The target is cyanophycinase from the Bacteroidota/Chlorobiota group.

Target sequence: MNPSFRFLPLLLLSLLLAAPATAQDDRPTDSQVLFIISEVRPGTKNVGLIWGGDVADRDARMKSLARIAANLGMTLYLAEINTLTDLAEQYRRLTRQHGVEVLWVVDPGKTLDTPQGQRFLIESATKSRVPLVAPAATWVRAGAPLTVQKRDGSIQLAVNEAAAQATSLTIPEKYSATAEVLASN

Starting minibinder sequence: MRRIRRSYIYKYGNATVYYYSYKWVDEEPPKRRRVYPYVDDDDPNFSTEYTEEPPDEDEDEEEERYSKVPADSVTPEQLEKLRRYVDEDD

Computed backbone of the complex, before any changes:
Amino acid sequence: MNPSFRFLPLLLLSLLLAAPATAQDDRPTDSQVLFIISEVRPGTKNVGLIWGGDVADRDARMKSLARIAANLGMTLYLAEINTLTDLAEQYRRLTRQHGVEVLWVVDPGKTLDTPQGQRFLIESATKSRVPLVAPAATWVRAGAPLTVQKRDGSIQLAVNEAAAQATSLTIPEKYSATAEVLASN
Amino acid sequence: MRRIRRSYIYKYGNATVYYYSYKWVDEEPPKRRRVYPYVDDDDPNFSTEYTEEPPDEDEDEEEERYSKVPADSVTPEQLEKLRRYVDEDD
């Protein structure tokens, strides 16, 4: 019996496990983004979440959000947007009826990942003085105050300082020290 | 076709999460708000409610006009009208 053959399969298995590291999801979790919202706008209770199109596994996602909201002391108002008319109506309800203090574009989808959808949200949120957490840095360059992104497995903010000041955001030192600072184009 | 507003309400402890969407229906829309309690057997700490609201009579004609326009072909004038709607005082 040759004991060296018994260890060879374990070495091959270890090599195979190392390969999947490149398939890692590079987006922040819902918990990470909502926690950052509680830090950049302390005392936030009402958060509007904007989603372009249908939310996959809606019940599971909403229950996960409800647990996060309970831990953070928040009420979350998610708006599914299928048209720009839906966007206008939902935005008005979020800001006027529900009094959201922060807006988060969770997933712009095809509907909102357009120049028209992007411009509508950035301009409307700026005028309402409601901070907008953007889905990507391209929105921050277009005038959104911040987005949450991952760089090398770590959370990093991309920040437009003028827009952040205009909407009364406070960026804690632990994020501002590593933040990507962007200016409006 | 008429547009109805759907709402899902998820309660967990002291937290509430709302999910809102508009849906076009081929069938006869509800004449008044309908409420459907939704029980989740997986976790008794959750309660869920689903509601359907009737369309606003005035809203249907204006929203049908805008909702037929693809998002990428909306003119700057149409976009400004939507932004003014957002800014309107009641």

All structures, and the effects of every sequence change, are computed predictions rather than measurements.

## Variant S67A

Ser67, in the binder's first helix, rests against target Thr83. The change S67A is predicted to enhance affinity, and this variant becomes the parent sequence. Ala67 packs against target Thr85 and forms backbone hydrogen bonds to both Thr83 and Thr85. Alanine is small and favors helices, so it may help this stretch of backbone settle against the two threonines.

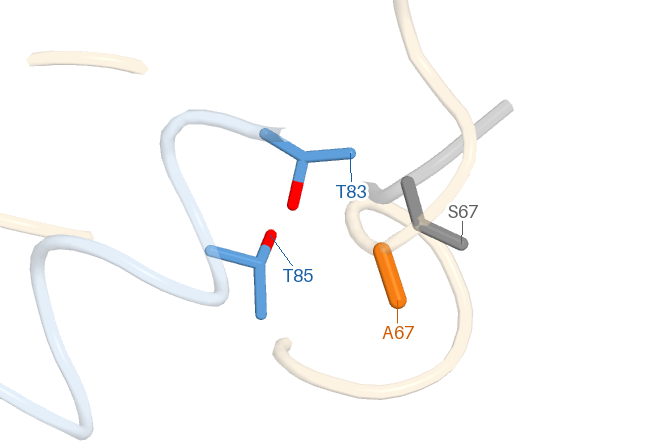
S67A beside target Thr83 and Thr85, with the old side chain in gray, the new one in orange and target residues in blue. The close-ups each come from a single predicted structure, whose polar contacts are dashed; the text counts only contacts that most of the models share.

## Variant R5E, F46Q, L82F

Arg5, in the binder's first strand, lies against the like-charged target Arg93. Binder loop residue Phe46 contacts target Lys63 and Ala66, and Leu82, in the second helix, contacts target Leu84, Ala88 and Phe120. Together, R5E, F46Q and L82F are predicted to destabilize the complex severely, and the parent sequence is kept. The variant cannot be placed reliably on the target, so its contacts offer no explanation. Lost aromatic packing at 46 and added bulk at 82 are plausible causes, but no change is isolated.

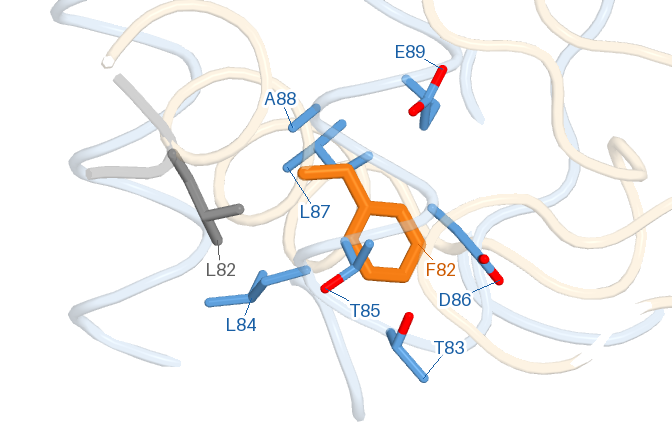
L82F, with the variant superimposed on the parent's pose, near target Leu84, Thr85 and Ala88.

## Variant S73K

Ser73 sits in the loop between the binder's helices and has no persistent contact with the target. With S73K in place, the binder is predicted to outperform the parent sequence, and the change is carried forward. Lys73 has no lasting partner either, although binder Tyr22 gains a hydrogen bond to target Glu89 and binder Leu82 now reaches target Thr85. The benefit may be indirect, as no contact of the lysine accounts for it.

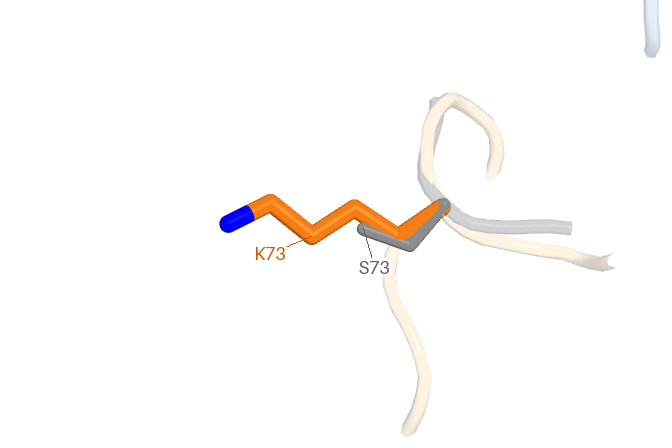
S73K, with no target residue near enough to be drawn.

## Variant Y8W

Tyr8, in the binder's first strand, leans on target Arg58. With Y8W, the binder is expected to bind much as before, and the change is not retained. Trp8 meets the same arginine, while binder Ser21 gains a hydrogen bond to target Glu80. Either aromatic side chain can lie against an arginine, and the larger one apparently adds little.

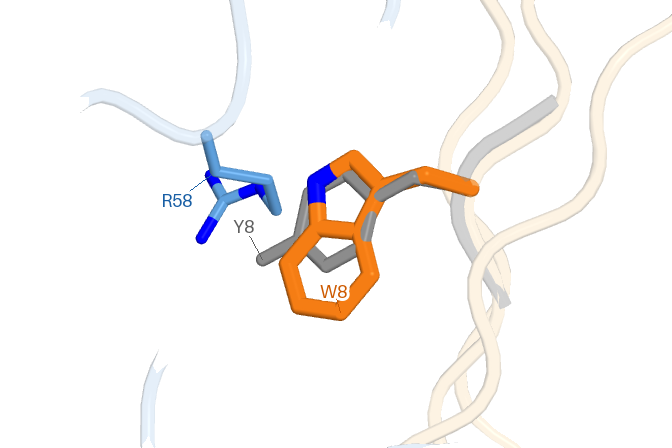
Y8W next to target Arg58.

## Variant V17F

Val17, in the binder's second strand, nestles among target Met62, Leu65, Ala66 and Leu76. Compared with the parent sequence, V17F is predicted to be the weaker binder, so valine stays. Phe17 keeps only Ala66 and Leu76, and binder Tyr10, Tyr12 and Ala15 lose packing against target Asp59, Ala66 and Ala69, respectively. The ring is probably too large for this hydrophobic site and displaces its neighbors along the target helix.

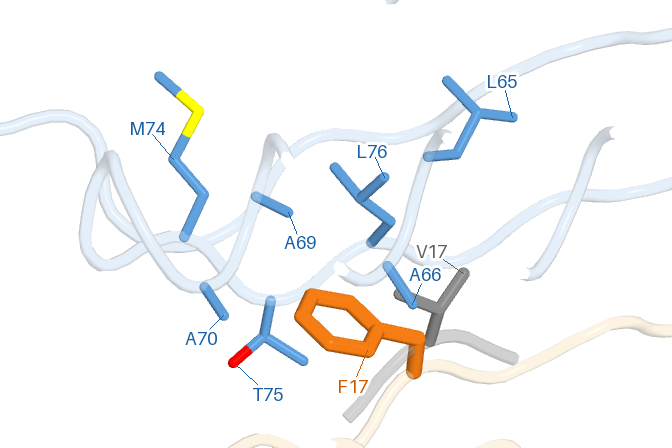
V17F among target Leu65, Ala66, Ala69, Ala70 and Leu76.

## Variant K23Y, E59D, D72E

Lys23, in the binder's second strand, has no regular target partner. In the binder's loops, Glu59 lies near the like-charged target Glu89, and Asp72 grazes target Thr114 and Gln116. The combination of K23Y, E59D and D72E is predicted to lower affinity and is set aside. Tyr23 remains unengaged, Asp59 is still near Glu89, and Glu72 makes a backbone hydrogen bond to Gln116, as do binder Ala71 and Val74. Binder Tyr22 loses its hydrogen bond to target Glu89, which may contribute, but the decline cannot be assigned to one change.

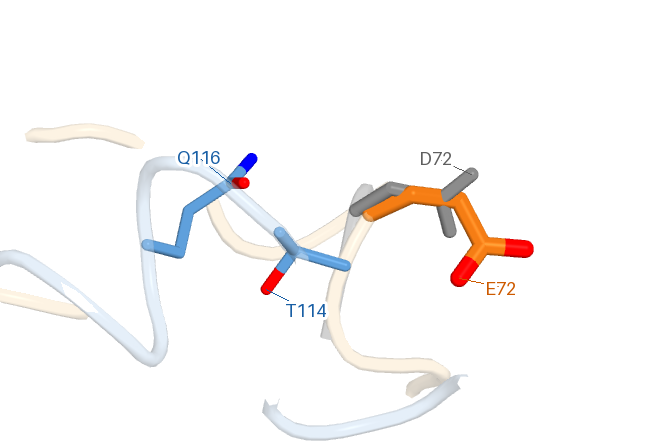
D72E beside target Thr114 and Gln116.

## Variant Y18L

Tyr18, in the binder's second strand, pairs its backbone with target Leu76 and Leu78 while its ring covers Thr75 and Tyr77. Y18L leaves the modelled stability of the complex essentially unchanged and is not adopted. Leu18 preserves the pairing and the contact with Tyr77 but gives up Thr75. This suggests that the hydrogen bonds between the strands matter more here than the ring.

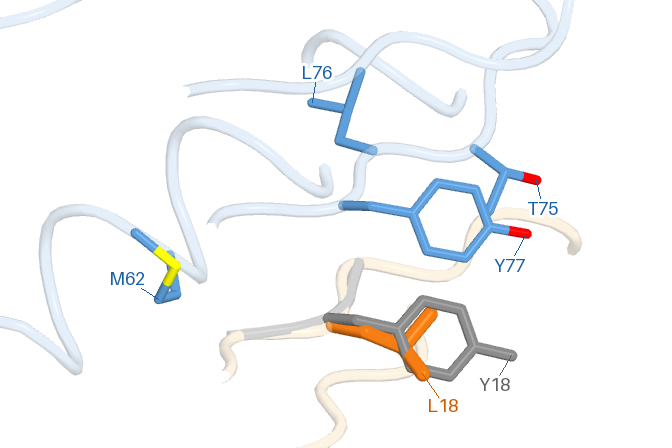
Y18L with target Met62, Thr75, Leu76 and Tyr77.

## Variant D72H

Binder loop residue Asp72 makes only glancing contact with target Thr114 and Gln116. With D72H in place, the binder is predicted to underperform the parent sequence, which is retained. His72 forms a backbone hydrogen bond to Gln116, but target Glu89 loses both its salt bridge with binder Arg3 and its hydrogen bond with binder Tyr22, which turns to target Arg93. These losses may outweigh the local gain, although how the histidine would cause them is unclear.

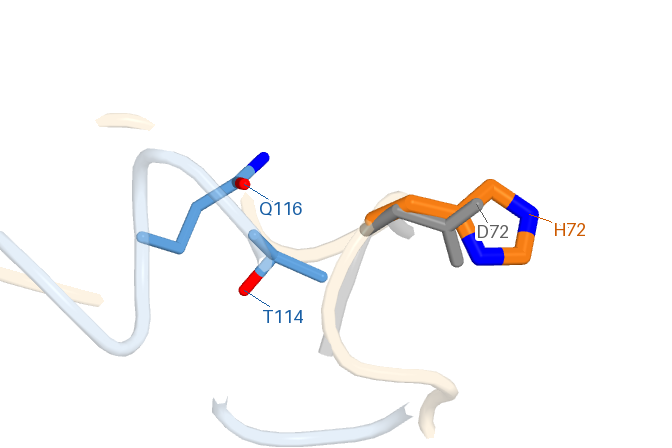
D72H beside target Thr114 and Gln116.

## Variant Y18F

Y18F removes the hydroxyl from binder Tyr18, the strand residue lying over target Thr75 and Tyr77. The binder is expected to hold the target about as tightly as before, and tyrosine is kept. Phe18 retains both contacts and the backbone pairing with target Leu76 and Leu78. As with leucine, the hydroxyl appears dispensable while the strands stay paired.

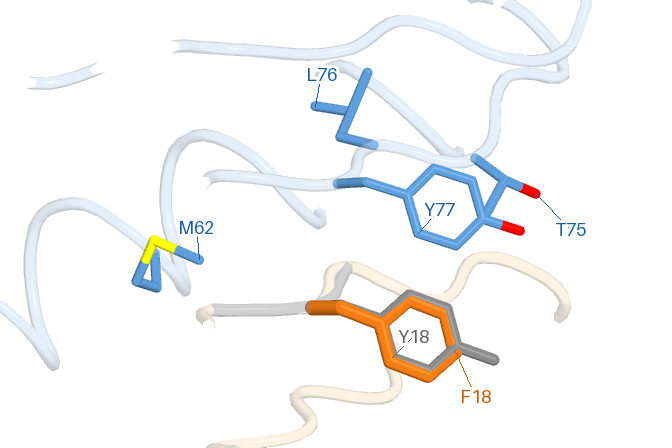
Y18F with target Met62, Thr75, Leu76 and Tyr77.

## Variant F46Y

In the parent sequence, binder loop residue Phe46 lies across target Lys63, Ala66 and Arg67. F46Y is predicted to be an equally good binder and is not carried forward. Tyr46 contacts only Lys63, while binder Tyr38 gains a hydrogen bond to target Arg58. The hydroxyl may shift the ring, with the lost packing either minor or offset elsewhere.

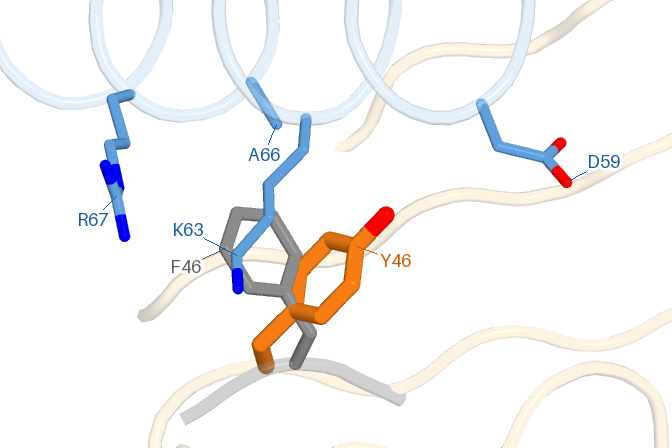
F46Y near target Asp59, Lys63, Ala66 and Arg67.

## Variant E63L, Y66I, D72E

In the binder's first helix, Glu63 has no stable target contact and Tyr66 only brushes target Thr85, while loop residue Asp72 skims target Thr114 and Gln116. The variant combining E63L, Y66I and D72E is computed to enhance affinity and becomes the parent sequence. Leu63 makes a backbone hydrogen bond to Thr85, Ile66 stays at the fringe of that residue, and Glu72 makes a backbone hydrogen bond to Gln116. Replacing a glutamate with leucine in this very acidic stretch may steady the helix against the target. D72E also occurs in an earlier, less favorable variant, which hints at a role for the helix changes, but none of the three is tested alone.

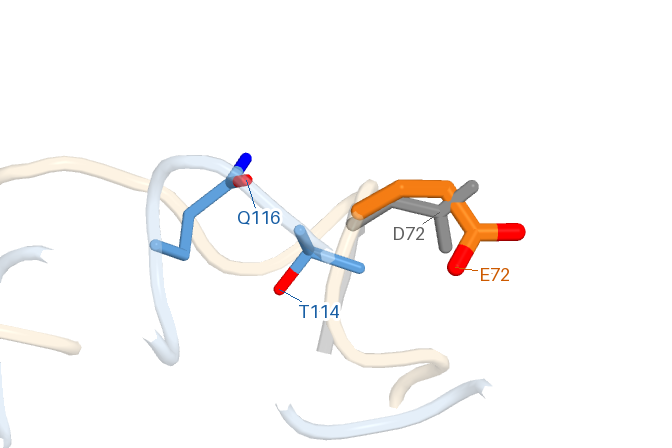
D72E in this combination, beside target Thr114 and Gln116.

## Variant R2S

Arg2, at the start of the binder's first strand, makes no sustained contact with the target. R2S is predicted to leave the complex about as stable as before and is not retained. Ser2 is likewise unengaged and no other contacts shift, consistent with a position outside the interface.

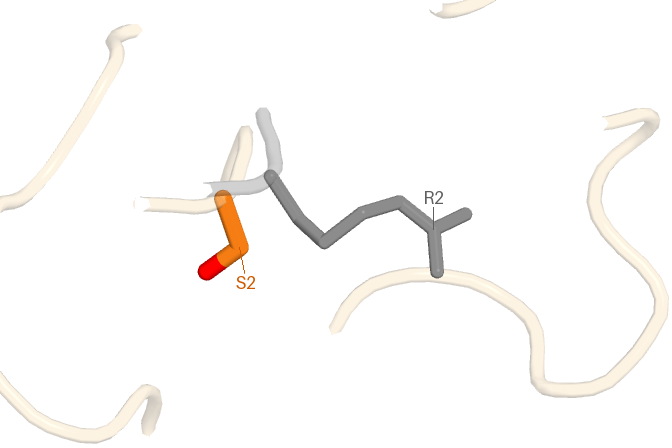
R2S, with no target residue close enough to appear.

## Variant K23Y

K23Y now appears alone, replacing a lysine in the binder's second strand that has no consistent target contact. With it in place, the binder is predicted to match the parent sequence, which stands. Tyr23 finds no steady partner either. The earlier decline with K23Y, E59D and D72E therefore seems unlikely to stem from this change alone, although the parent sequence differs.

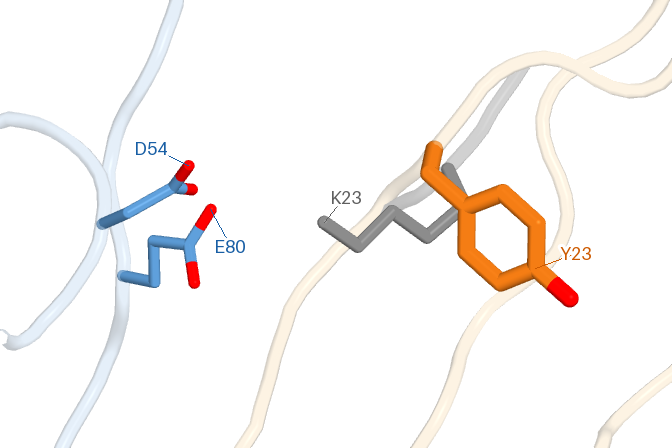
K23Y with target Asp54 and Glu80.

## Variant R83L

Arg83, in the binder's second helix, packs against target Phe120, hydrogen-bonds to that residue's backbone and to Ser124, and forms a salt bridge with Glu123. With R83L, predicted binding is much the same, and arginine remains. Leu83 keeps only the packing against Phe120, while binder Leu79 gains contact with target Arg119 and Phe120. The added packing may compensate, or the polar bonds may be worth little because water competes for them.

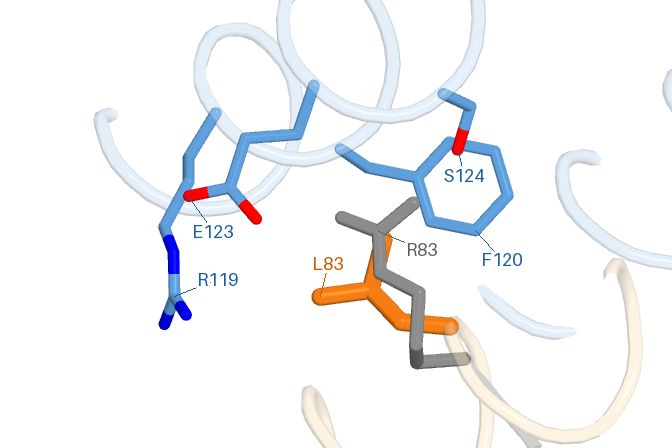
R83L facing target Arg119, Phe120, Glu123 and Ser124.

## Variant A71I

Ala71, in the loop between the binder's helices, touches target Leu84, Thr111 and Thr114. Relative to the parent sequence, A71I is modelled as an equally good binder and is not adopted. Ile71 touches the same residues, suggesting that the site has room for a larger side chain but does not reward it.

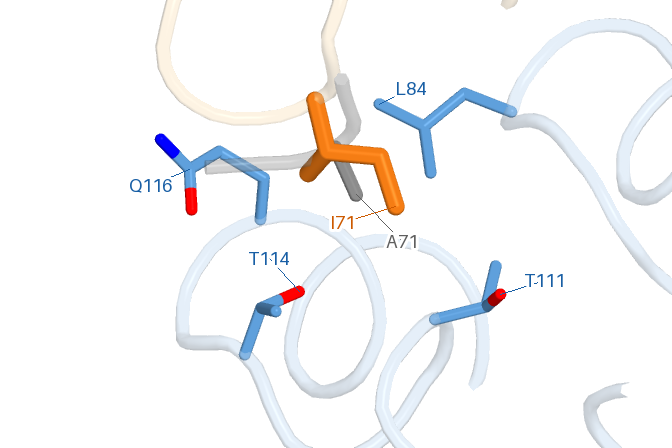
A71I among target Leu84, Thr111, Thr114 and Gln116.

## Variant R3Y, S21R, L82F

In the binder's strands, Arg3 forms salt bridges with target Asp86 and Glu89, and Ser21 rests on target Glu80. Leu82, in its second helix, fits against target Leu84, Thr85, Ala88 and Phe120. The combination of R3Y, S21R and L82F is predicted to lower affinity sharply and is discarded. Tyr3 trades the salt bridges for a hydrogen bond to Glu89. Arg21 pairs with target Asp54 and Glu80 but approaches the like-charged target Arg58, which loses its hydrogen bond to binder Tyr10. Phe82 keeps the leucine's partners. Disturbed charge pairing and crowding at 82 are both plausible causes: L82F is common to the two largest declines, but is never isolated.

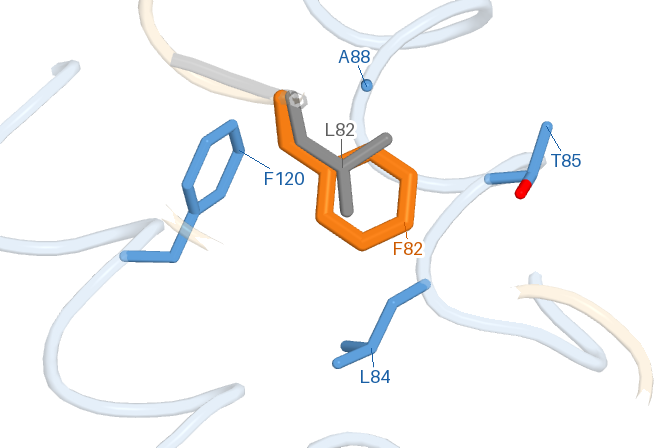
L82F against target Leu84, Thr85, Ala88 and Phe120.

## Variant D40Y, E72Y, L79F

In the binder's loops, Asp40 forms a salt bridge with target Lys63, and Glu72 makes a backbone hydrogen bond to target Gln116, which Leu79 of the binder's second helix also touches. Together, D40Y, E72Y and L79F leave the predicted stability of the complex about the same and are not kept. Tyr40 loses its hold on the target, Tyr72 preserves the backbone bond, and Phe79 spreads over target Gln116, Arg119 and Phe120. The wider packing may balance the lost salt bridge, or each change may matter little.

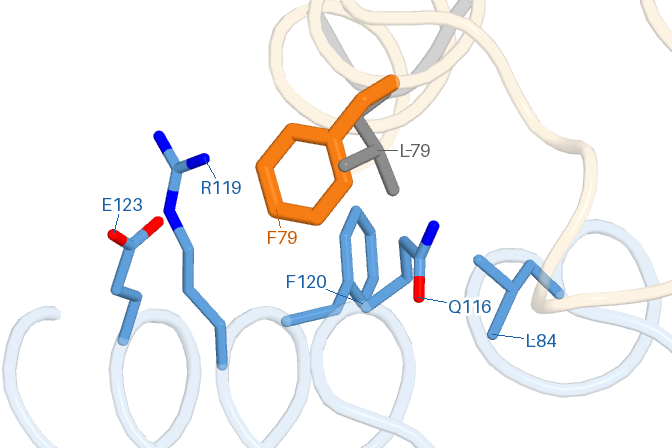
L79F near target Gln116, Arg119 and Phe120.

## Final sequence and interface preferences

The best design overall carries E63L, Y66I, S67A, D72E and S73K. It is predicted to bind far better than the starting sequence, and its interface is modelled with confidence.

Final sequence: MRRIRRSYIYKYGNATVYYYSYKWVDEEPPKRRRVYPYVDDDDPNFSTEYTEEPPDEDEDEELERIAKVPAEKVTPEQLEKLRRYVDEDD

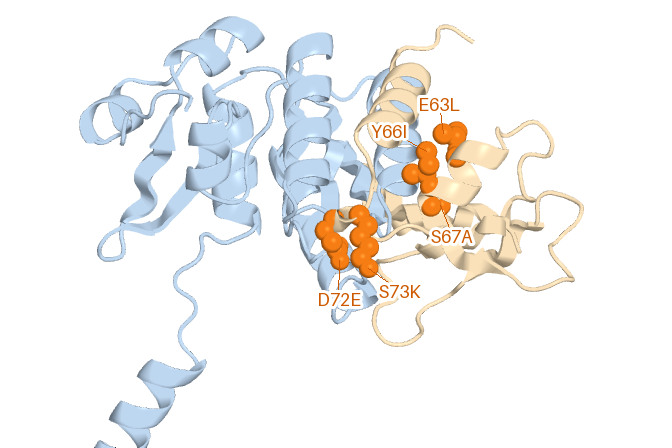
The final complex, with the target in pale blue, the binder in pale orange and the side chains that differ from the start as orange spheres.

The predictions favor a binder that pairs a strand with target Leu76, Leu78 and Glu80 through the backbone of binder positions 18 and 20. Tyrosine, phenylalanine and leucine all serve at 18, whereas 17 favors compact valine over phenylalanine. Aromatic residues at binder positions 8, 10, 12, 19 and 46 cover the target helix running from Arg58 to Ala70, and binder Arg3 and Tyr22 meet the acidic target Asp86 and Glu89. Several of these positions are never varied, so their roles rest on modelled contacts alone.

Around target Leu84, Thr85 and Phe120, the predictions favor alanine at binder position 67 and, as a group, Leu63, Ile66 and Glu72, with binder Leu82 and Val86 supplying aliphatic packing. Lysine is preferred to serine at 73 without an evident contact, while the changes tried at 2, 8, 23, 71 and 83 bring no gain on their own. The predictions argue against phenylalanine at 17 and histidine at 72. Less certainly, because these changes occur only in combinations, they also argue against enlarging Leu82, removing the ring at 46, giving up the Arg3 salt bridges or placing a positive charge beside target Arg58.